Fitting a nanobody to a phosphopantetheinyl transferase

The surface this nanobody covers is a patchwork of helices and loops, where tryptophans and aliphatic side chains lie among acidic residues and arginines. It belongs to a 4'-phosphopantetheinyl transferase domain-containing protein from Geodermatophilaceae.

Target sequence: MPGPRLWWVDLRADDGVVAYAEGLLTDGERSRARRGVPAVHRRRVLLRAALRSLLAAELGVPAQEAPVTTTPAGRPELPGTSLDVSCSADGALGLVALATGLRVGVDVETIAPWDPAVLDEGWLHPDERAELTALPVEARPTALTRCWTQKEAVLKGLGTGLGGGPARLRTPVGPGGGEVSRWTVRAVPAPSDRVASVATSSLDGRHRPGWQTGAVRPSTFRWREATA

Starting nanobody: EVQLVESGGGLVQAGGSLRLSCAASGFTFDEEHFGWYRQAPGKQRVVVASIAKNGSTIYPDSVKGRFTISRDNAKNTVYLQMNSLKPEDTAVYYCAKREGFVGPWNHWGQGTQVTVSS

In silico complex, binder last:
Amino acid sequence: MPGPRLWWVDLRADDGVVAYAEGLLTDGERSRARRGVPAVHRRRVLLRAALRSLLAAELGVPAQEAPVTTTPAGRPELPGTSLDVSCSADGALGLVALATGLRVGVDVETIAPWDPAVLDEGWLHPDERAELTALPVEARPTALTRCWTQKEAVLKGLGTGLGGGPARLRTPVGPGGGEVSRWTVRAVPAPSDRVASVATSSLDGRHRPGWQTGAVRPSTFRWREATA
Amino acid sequence: EVQLVESGGGLVQAGGSLRLSCAASGFTFDEEHFGWYRQAPGKQRVVVASIAKNGSTIYPDSVKGRFTISRDNAKNTVYLQMNSLKPEDTAVYYCAKREGFVGPWNHWGQGTQVTVSS
Repeated sequence: MPGPRLWWVDLRADDGVVAYAEGLLTDGERSRARRGVPAVHRRRVLLRAALRSLLAAELGVPAQEAPVTTTPAGRPELPGTSLDVSCSADGALGLVALATGLRVGVDVETIAPWDPAVLDEGWLHPDERAELTALPVEARPTALTRCWTQKEAVLKGLGTGLGGGPARLRTPVGPGGGEVSRWTVRAVPAPSDRVASVATSSLDGRHRPGWQTGAVRPSTFRWREATA
Repeated sequence: EVQLVESGGGLVQAGGSLRLSCAASGFTFDEEHFGWYRQAPGKQRVVVASIAKNGSTIYPDSVKGRFTISRDNAKNTVYLQMNSLKPEDTAVYYCAKREGFVGPWNHWGQGTQVTVSS
């Protein structure tokens, strides 16, 4: 079974590229994007247009006709198809995933200075909290960010806010990825000030640990590459 | 200007319910994480609920099953529904926001008083 395909999307672009990207969206998507301040509006346009461009290529349809819908929480879906998608953005860096026959979620986050109170906020599984407090203090911001991106990736793949939330998920604290319930979480190589994770769930229910041993390396998305 | 304005506090009998609101302005609401904290007299401010930008919710065990955080992105408002209130829930309740989920809270509201009588 092929794994998910991932792309980094540069969410900085000149006005011409943004105008082109707006042309790929539906009216509803443009309206939703306008709810943010101008920089956020431009990033939302670029990220959704990149998703639609990738789906257009995959499905052989014009970008506006790709059968993608958006949940109230903003998650893209393709009901009635074998495709699943996930998007994440952190500042001007976007991440898009596409999977066939799998559920998929992705998340990318900047490694920020941490506040020790985060350990007591209730989103960490008790075992994760114990492992994090055993790490050297300087390693904790990256490890905390990894735990959060793994939980977000799984929750995005589930597509719903299930009871118990992120604390019920025990994710690997180290960089190697692993299994979380029926999900496989893996590292996504990212710029050094970021952490990114991808989560997948097999539709056949069979779990095959170790057969996918590396990080999932994204391609770079490029605007207006007509014949690549 | 960033603003977070709490409302809905008051006096309620034990076993009762209250719904707190936090009206937000001056930033892009959909891109932020929010939390409710409380501070009882003489105690430290502690988290009672948080909600990520994607809608994921987090609760400490002390309020689990009794409190519900929610967000309405169309109204730029965060809510805290508090049920089965106990005198121990008496505190000033604060709304807070942050841009990165694992980073510090960067803005706080003024707080709203909740008093639960026996």

Every structure and every effect on binding here comes from computational prediction, with nothing measured. Each mutant is compared with the template, the best design so far. Residues are numbered sequentially along each chain, without an antibody numbering scheme.

What does T28→I + W105→Y do in the binder's CDR1 and CDR3 loops? Prediction: the pair is harmless, and the template stays. Position 28 gives up a hydrogen bond to the backbone of target V37, and position 105 one to target E121. Both new side chains only graze the surface, though a new backbone hydrogen bond between binder V102 and target D115 may compensate.

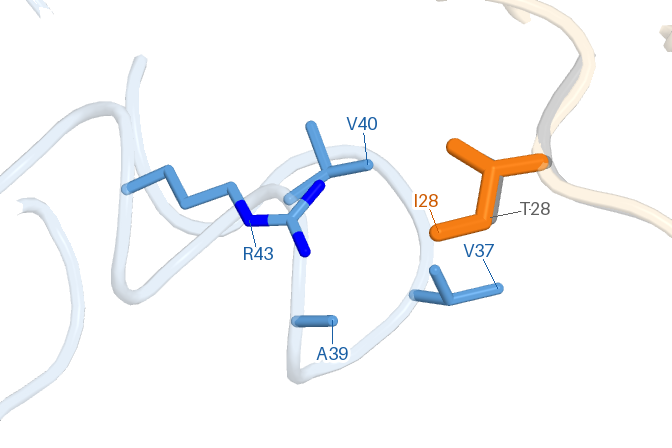
T28→I near target V37 and V40, with the old binder overlaid on the new pose, the old side chain gray, the new one orange and target residues blue. The close-ups each come from a single predicted structure, whose polar contacts are dashed; the text follows the consensus of the predictions, so the two can differ.

What about T28→I + S56→T? Prediction: computed affinity rises sharply, and this becomes the template. In CDR2, serine 56 hardly reaches the target, whereas threonine hydrogen-bonds to target E152 and rests against W148 and P166. Its hydroxyl and methyl seem well matched to this partly polar, partly greasy spot. Binder I28 now lies against target V37 and may share the credit.

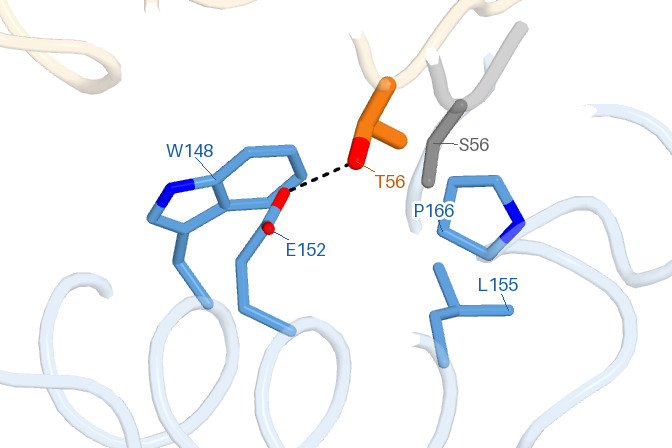
S56→T among target W148, E152, L155 and P166.

How does E31→D + A52→W fare? Prediction: it is strongly disfavored by the calculation. The shorter CDR1 acid keeps the template's salt bridge to target R43. In CDR2, alanine 52 touches target W148, while tryptophan spreads from W123 to P166. That bulk may crowd its neighbors, since binder T56 loses target W148 and binder K53 loses its salt bridge to target D90.

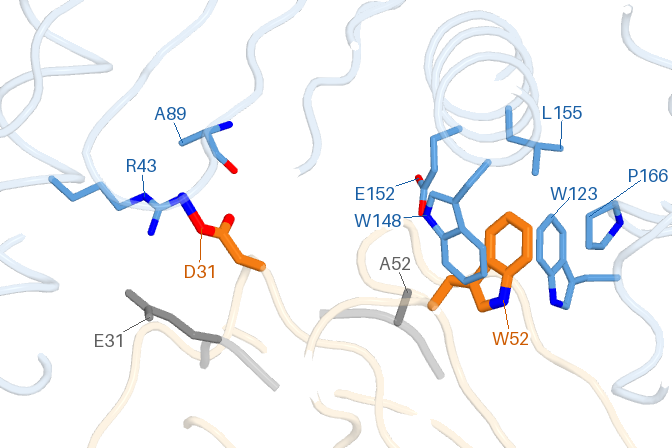
E31→D + A52→W with target R43, W123, W148 and E152.

What happens with T56→L + P104→G? Prediction: expected affinity falls. Leucine keeps the packing against target W148 and P166 and adds L155, but cannot hydrogen-bond to E152. In CDR3, glycine exchanges proline's contact with target D115 for a backbone hydrogen bond to P113. The missing hydroxyl or a floppier loop could be responsible.

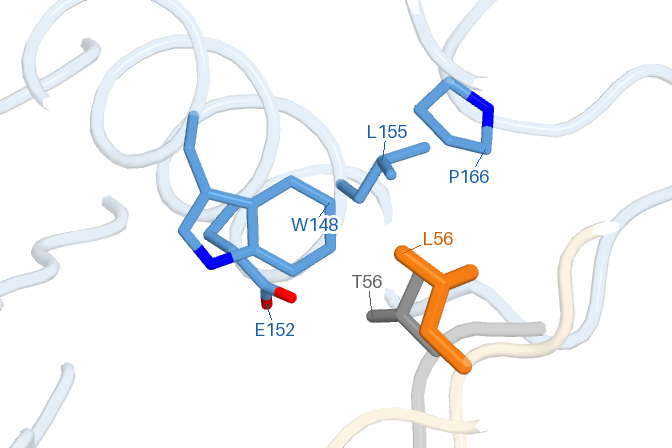
T56→L beside target W148, E152, L155 and P166.

And A52→L + F101→D? Prediction: modelled affinity is far lower. Binder F101, in CDR3, normally sits against target W123 and W148. The mutant docks differently, with both new residues against target L162 and the aspartate close to the like charge of target E152. Losing aromatic packing on an acidic surface is a plausible cause.

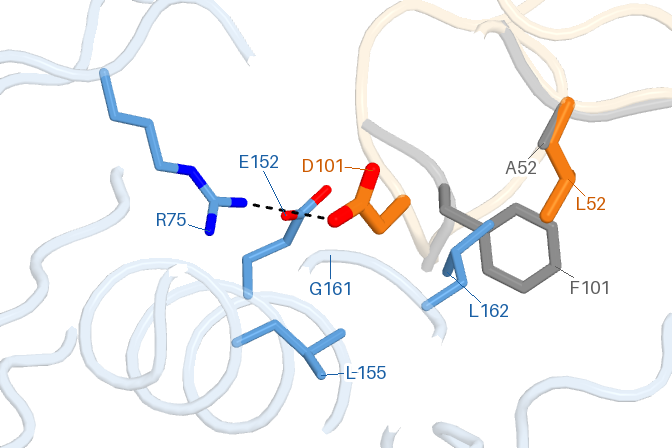
A52→L + F101→D near target E152, G161 and L162, with the old binder overlaid on the new pose.

What follows from V102→Y + W105→R in CDR3? Prediction: the pair is very harmful. Tyrosine keeps much of valine's packing and adds hydrogen bonds to target T110 and T145. Arginine replaces tryptophan's hydrogen bond to target E121 with a salt bridge, while binder Y37 loses its bond there. These contacts do not readily explain so large a drop.

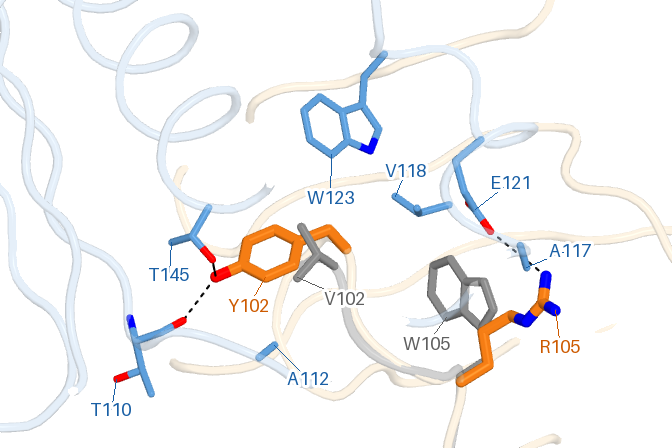
V102→Y + W105→R with target T110, E121, W123 and T145.

How does D30→L + E31→Q + T56→V compare? Prediction: computed affinity falls steeply. Neutralizing the CDR1 acids removes salt bridges to target R44 and R43, leaving packing and hydrogen bonds. Valine resembles threonine in shape but has no hydroxyl for target E152. Any of these losses could contribute.

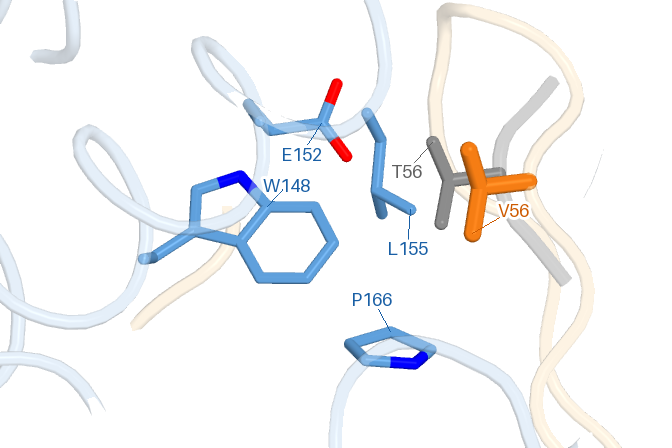
T56→V near target W148, E152, L155 and P166.

What is the effect of E31→D + P104→E? Prediction: expected affinity is essentially unchanged, so the template stays. Aspartate again pairs with target R43, and glutamate keeps proline's contact with target D115 while adding a backbone bond to P113. This tolerance suggests that A52→W is the main problem in the earlier mutant containing E31→D.

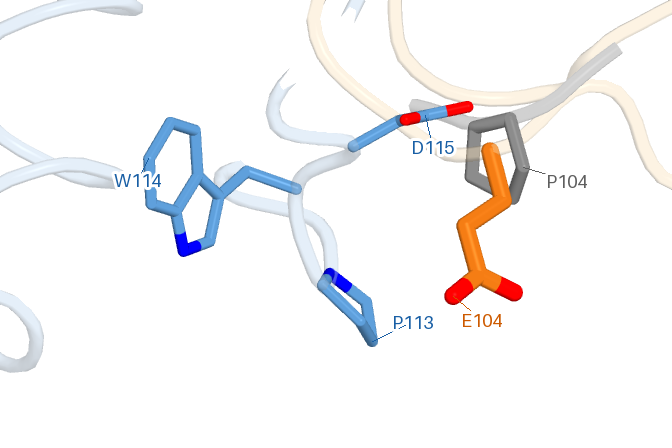
P104→E alongside target P113, W114 and D115.

Where does N54→V + F101→Y lead? Prediction: the calculation heavily disfavors it. Valine cannot make the CDR2 asparagine's hydrogen bond to target E152. Tyrosine still meets both target tryptophans, but the binder shifts and loses contacts with target R43 and E121. Either the lost bond or the added hydroxyl might drive that movement.

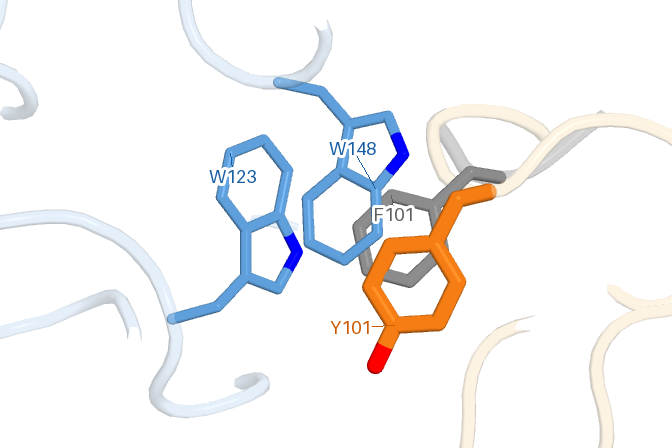
F101→Y with target W123 and W148.

What does F101→L + W105→H do? Prediction: modelled affinity is much lower. The binder shifts, leucine lies against target E152 instead of the tryptophans, and histidine finds no lasting partner in place of target E121. Hydrophobicity alone may be insufficient at binder position 101, although the two substitutions cannot be separated.

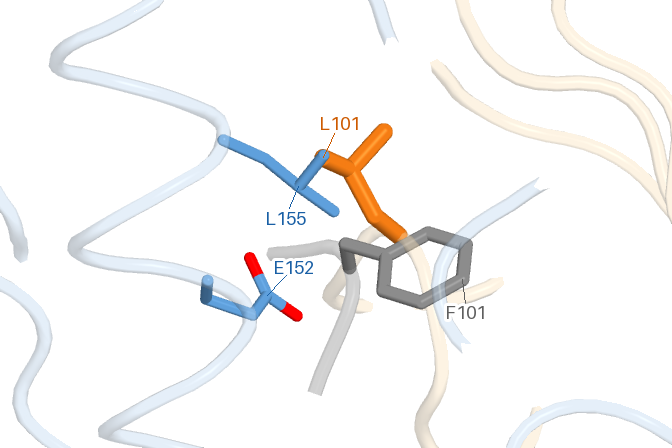
F101→L near target E152 and L155, with the old binder overlaid on the new pose.

And F101→V + W105→K? Prediction: this combination is very harmful. Lysine forms a salt bridge with target E121, tryptophan's former partner. Valine touches target W148 and E109 but loses W123, and binder T56 slips off target W148. The new charge pair apparently cannot make up for removing the aromatic rings.

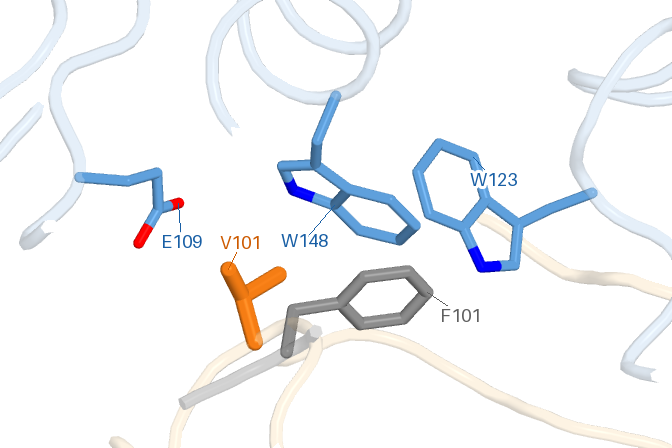
F101→V among target E109, W123 and W148.

How does N54→S + V102→T fare? Prediction: computed affinity is higher, and both substitutions enter the template. Serine preserves the hydrogen bond to target E152 with a shorter side chain. Threonine keeps target W123 and L144 and gains W148, while giving up W114, V118 and the backbone bond to D115. With contacts both gained and lost, the source of the improvement is unclear.

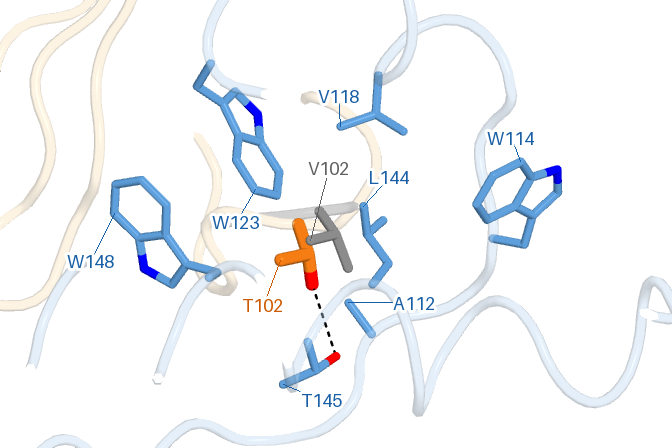
V102→T surrounded by target W114, V118, W123, L144 and W148.

What about D30→E + A52→K? Prediction: it is disfavored by the calculation. Glutamate retains the salt bridge to target R44, and lysine, like alanine, touches target W148. However, binder T102 loses its packing against target W123, L144 and W148. As with tryptophan, a larger residue at binder position 52 may disturb nearby contacts.

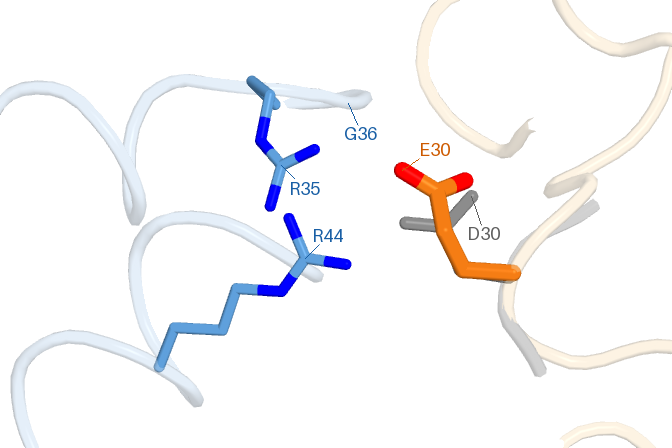
D30→E near target R35, G36 and R44.

What happens with T57→A + I58→A + G100→H? Prediction: the set is helpful and becomes the template. In CDR2, position 57 remains at the fringe of target P166, while alanine 58 keeps target W123 but releases G122 and P166. In CDR3, histidine reaches target T110 and A112, where glycine has no stable contact. That added surface may outweigh the losses, which include binder W105's bond to target E121, but no mutant tests it alone.

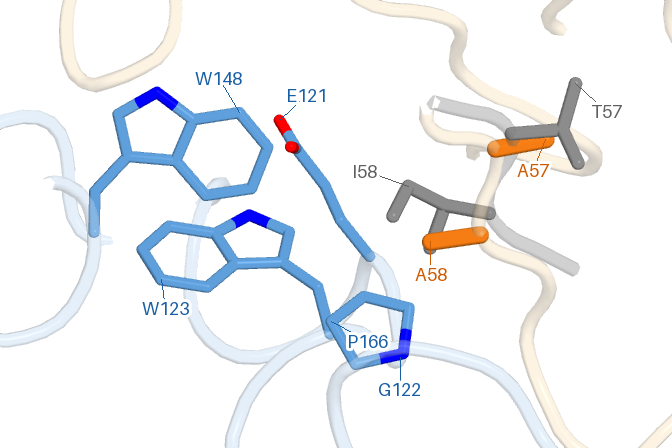
T57→A + I58→A beside target G122, W123 and P166.

How does T102→N + P104→T compare? Prediction: expected affinity is lower. Asparagine bonds to the backbone of target A112 and D115 and keeps L144, but leaves W123 and W148. Threonine 104 replaces proline's packing on target D115 with a hydrogen bond. The new bonds may not repay the lost packing and the cost of stripping water from polar groups.

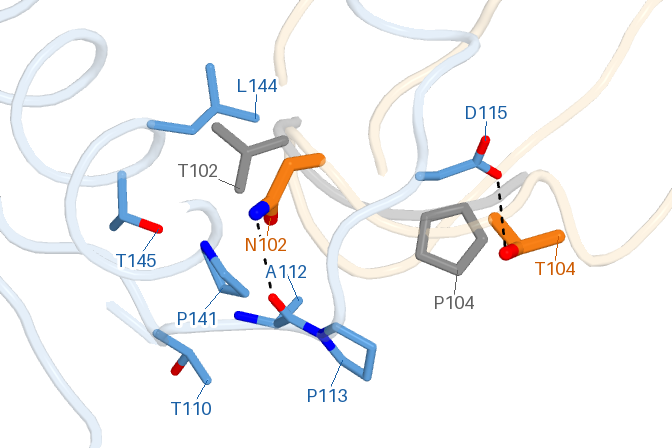
T102→N + P104→T with target A112, D115 and L144.

What is the effect of F101→V + T102→Q? Prediction: modelled affinity falls. Valine again loses target W123. Glutamine leaves both target tryptophans and hydrogen-bonds to T110, D115 and T145. Here too, polar contacts seem a poor exchange for covering the aromatic patch.

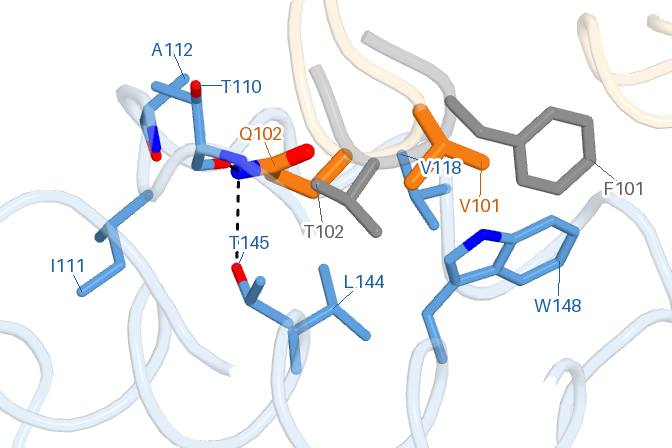
F101→V + T102→Q with target T110, A112, T145 and W148.

The best design overall carries T28→I + N54→S + S56→T + T57→A + I58→A + G100→H + V102→T. Its interface is modelled with confidence, and its predicted affinity is far higher than the starting nanobody's.

Final sequence: EVQLVESGGGLVQAGGSLRLSCAASGFIFDEEHFGWYRQAPGKQRVVVASIAKSGTAAYPDSVKGRFTISRDNAKNTVYLQMNSLKPEDTAVYYCAKREHFTGPWNHWGQGTQVTVSS

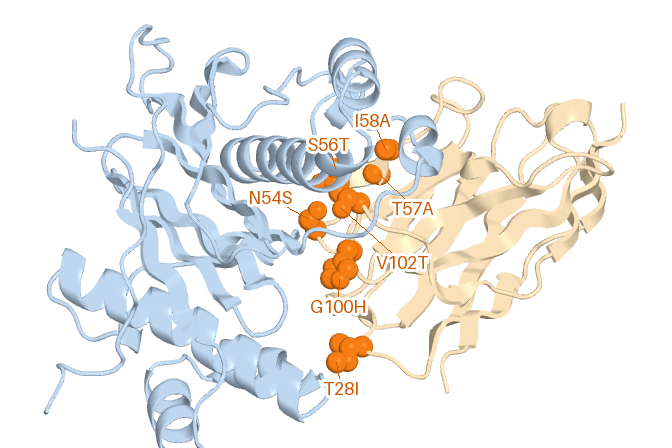
The whole final complex, with the target pale blue, the binder pale orange and side chains that differ from the start as orange spheres.

The predictions favor a binder that covers target W123 and W148 and satisfies the charges around them. On the binder, that means phenylalanine at 101, a compact branched residue such as threonine at 102, and a small residue at 52. Serine at 54 and threonine at 56 supply hydrogen bonds to target E152. Around this core, the favored design pairs an acid at binder position 30 with target R44 and binder R98 with target E121, while binder I28 and H100 add packing at the edges.

The mutants that the predictions disfavor suggest what to avoid in the binder: bulk at 52, purely nonpolar residues at 54 or 56, neutralizing both CDR1 acids, replacing F101, and amides or tyrosine at 102. Because the substitutions come in combinations, each of these preferences remains an inference.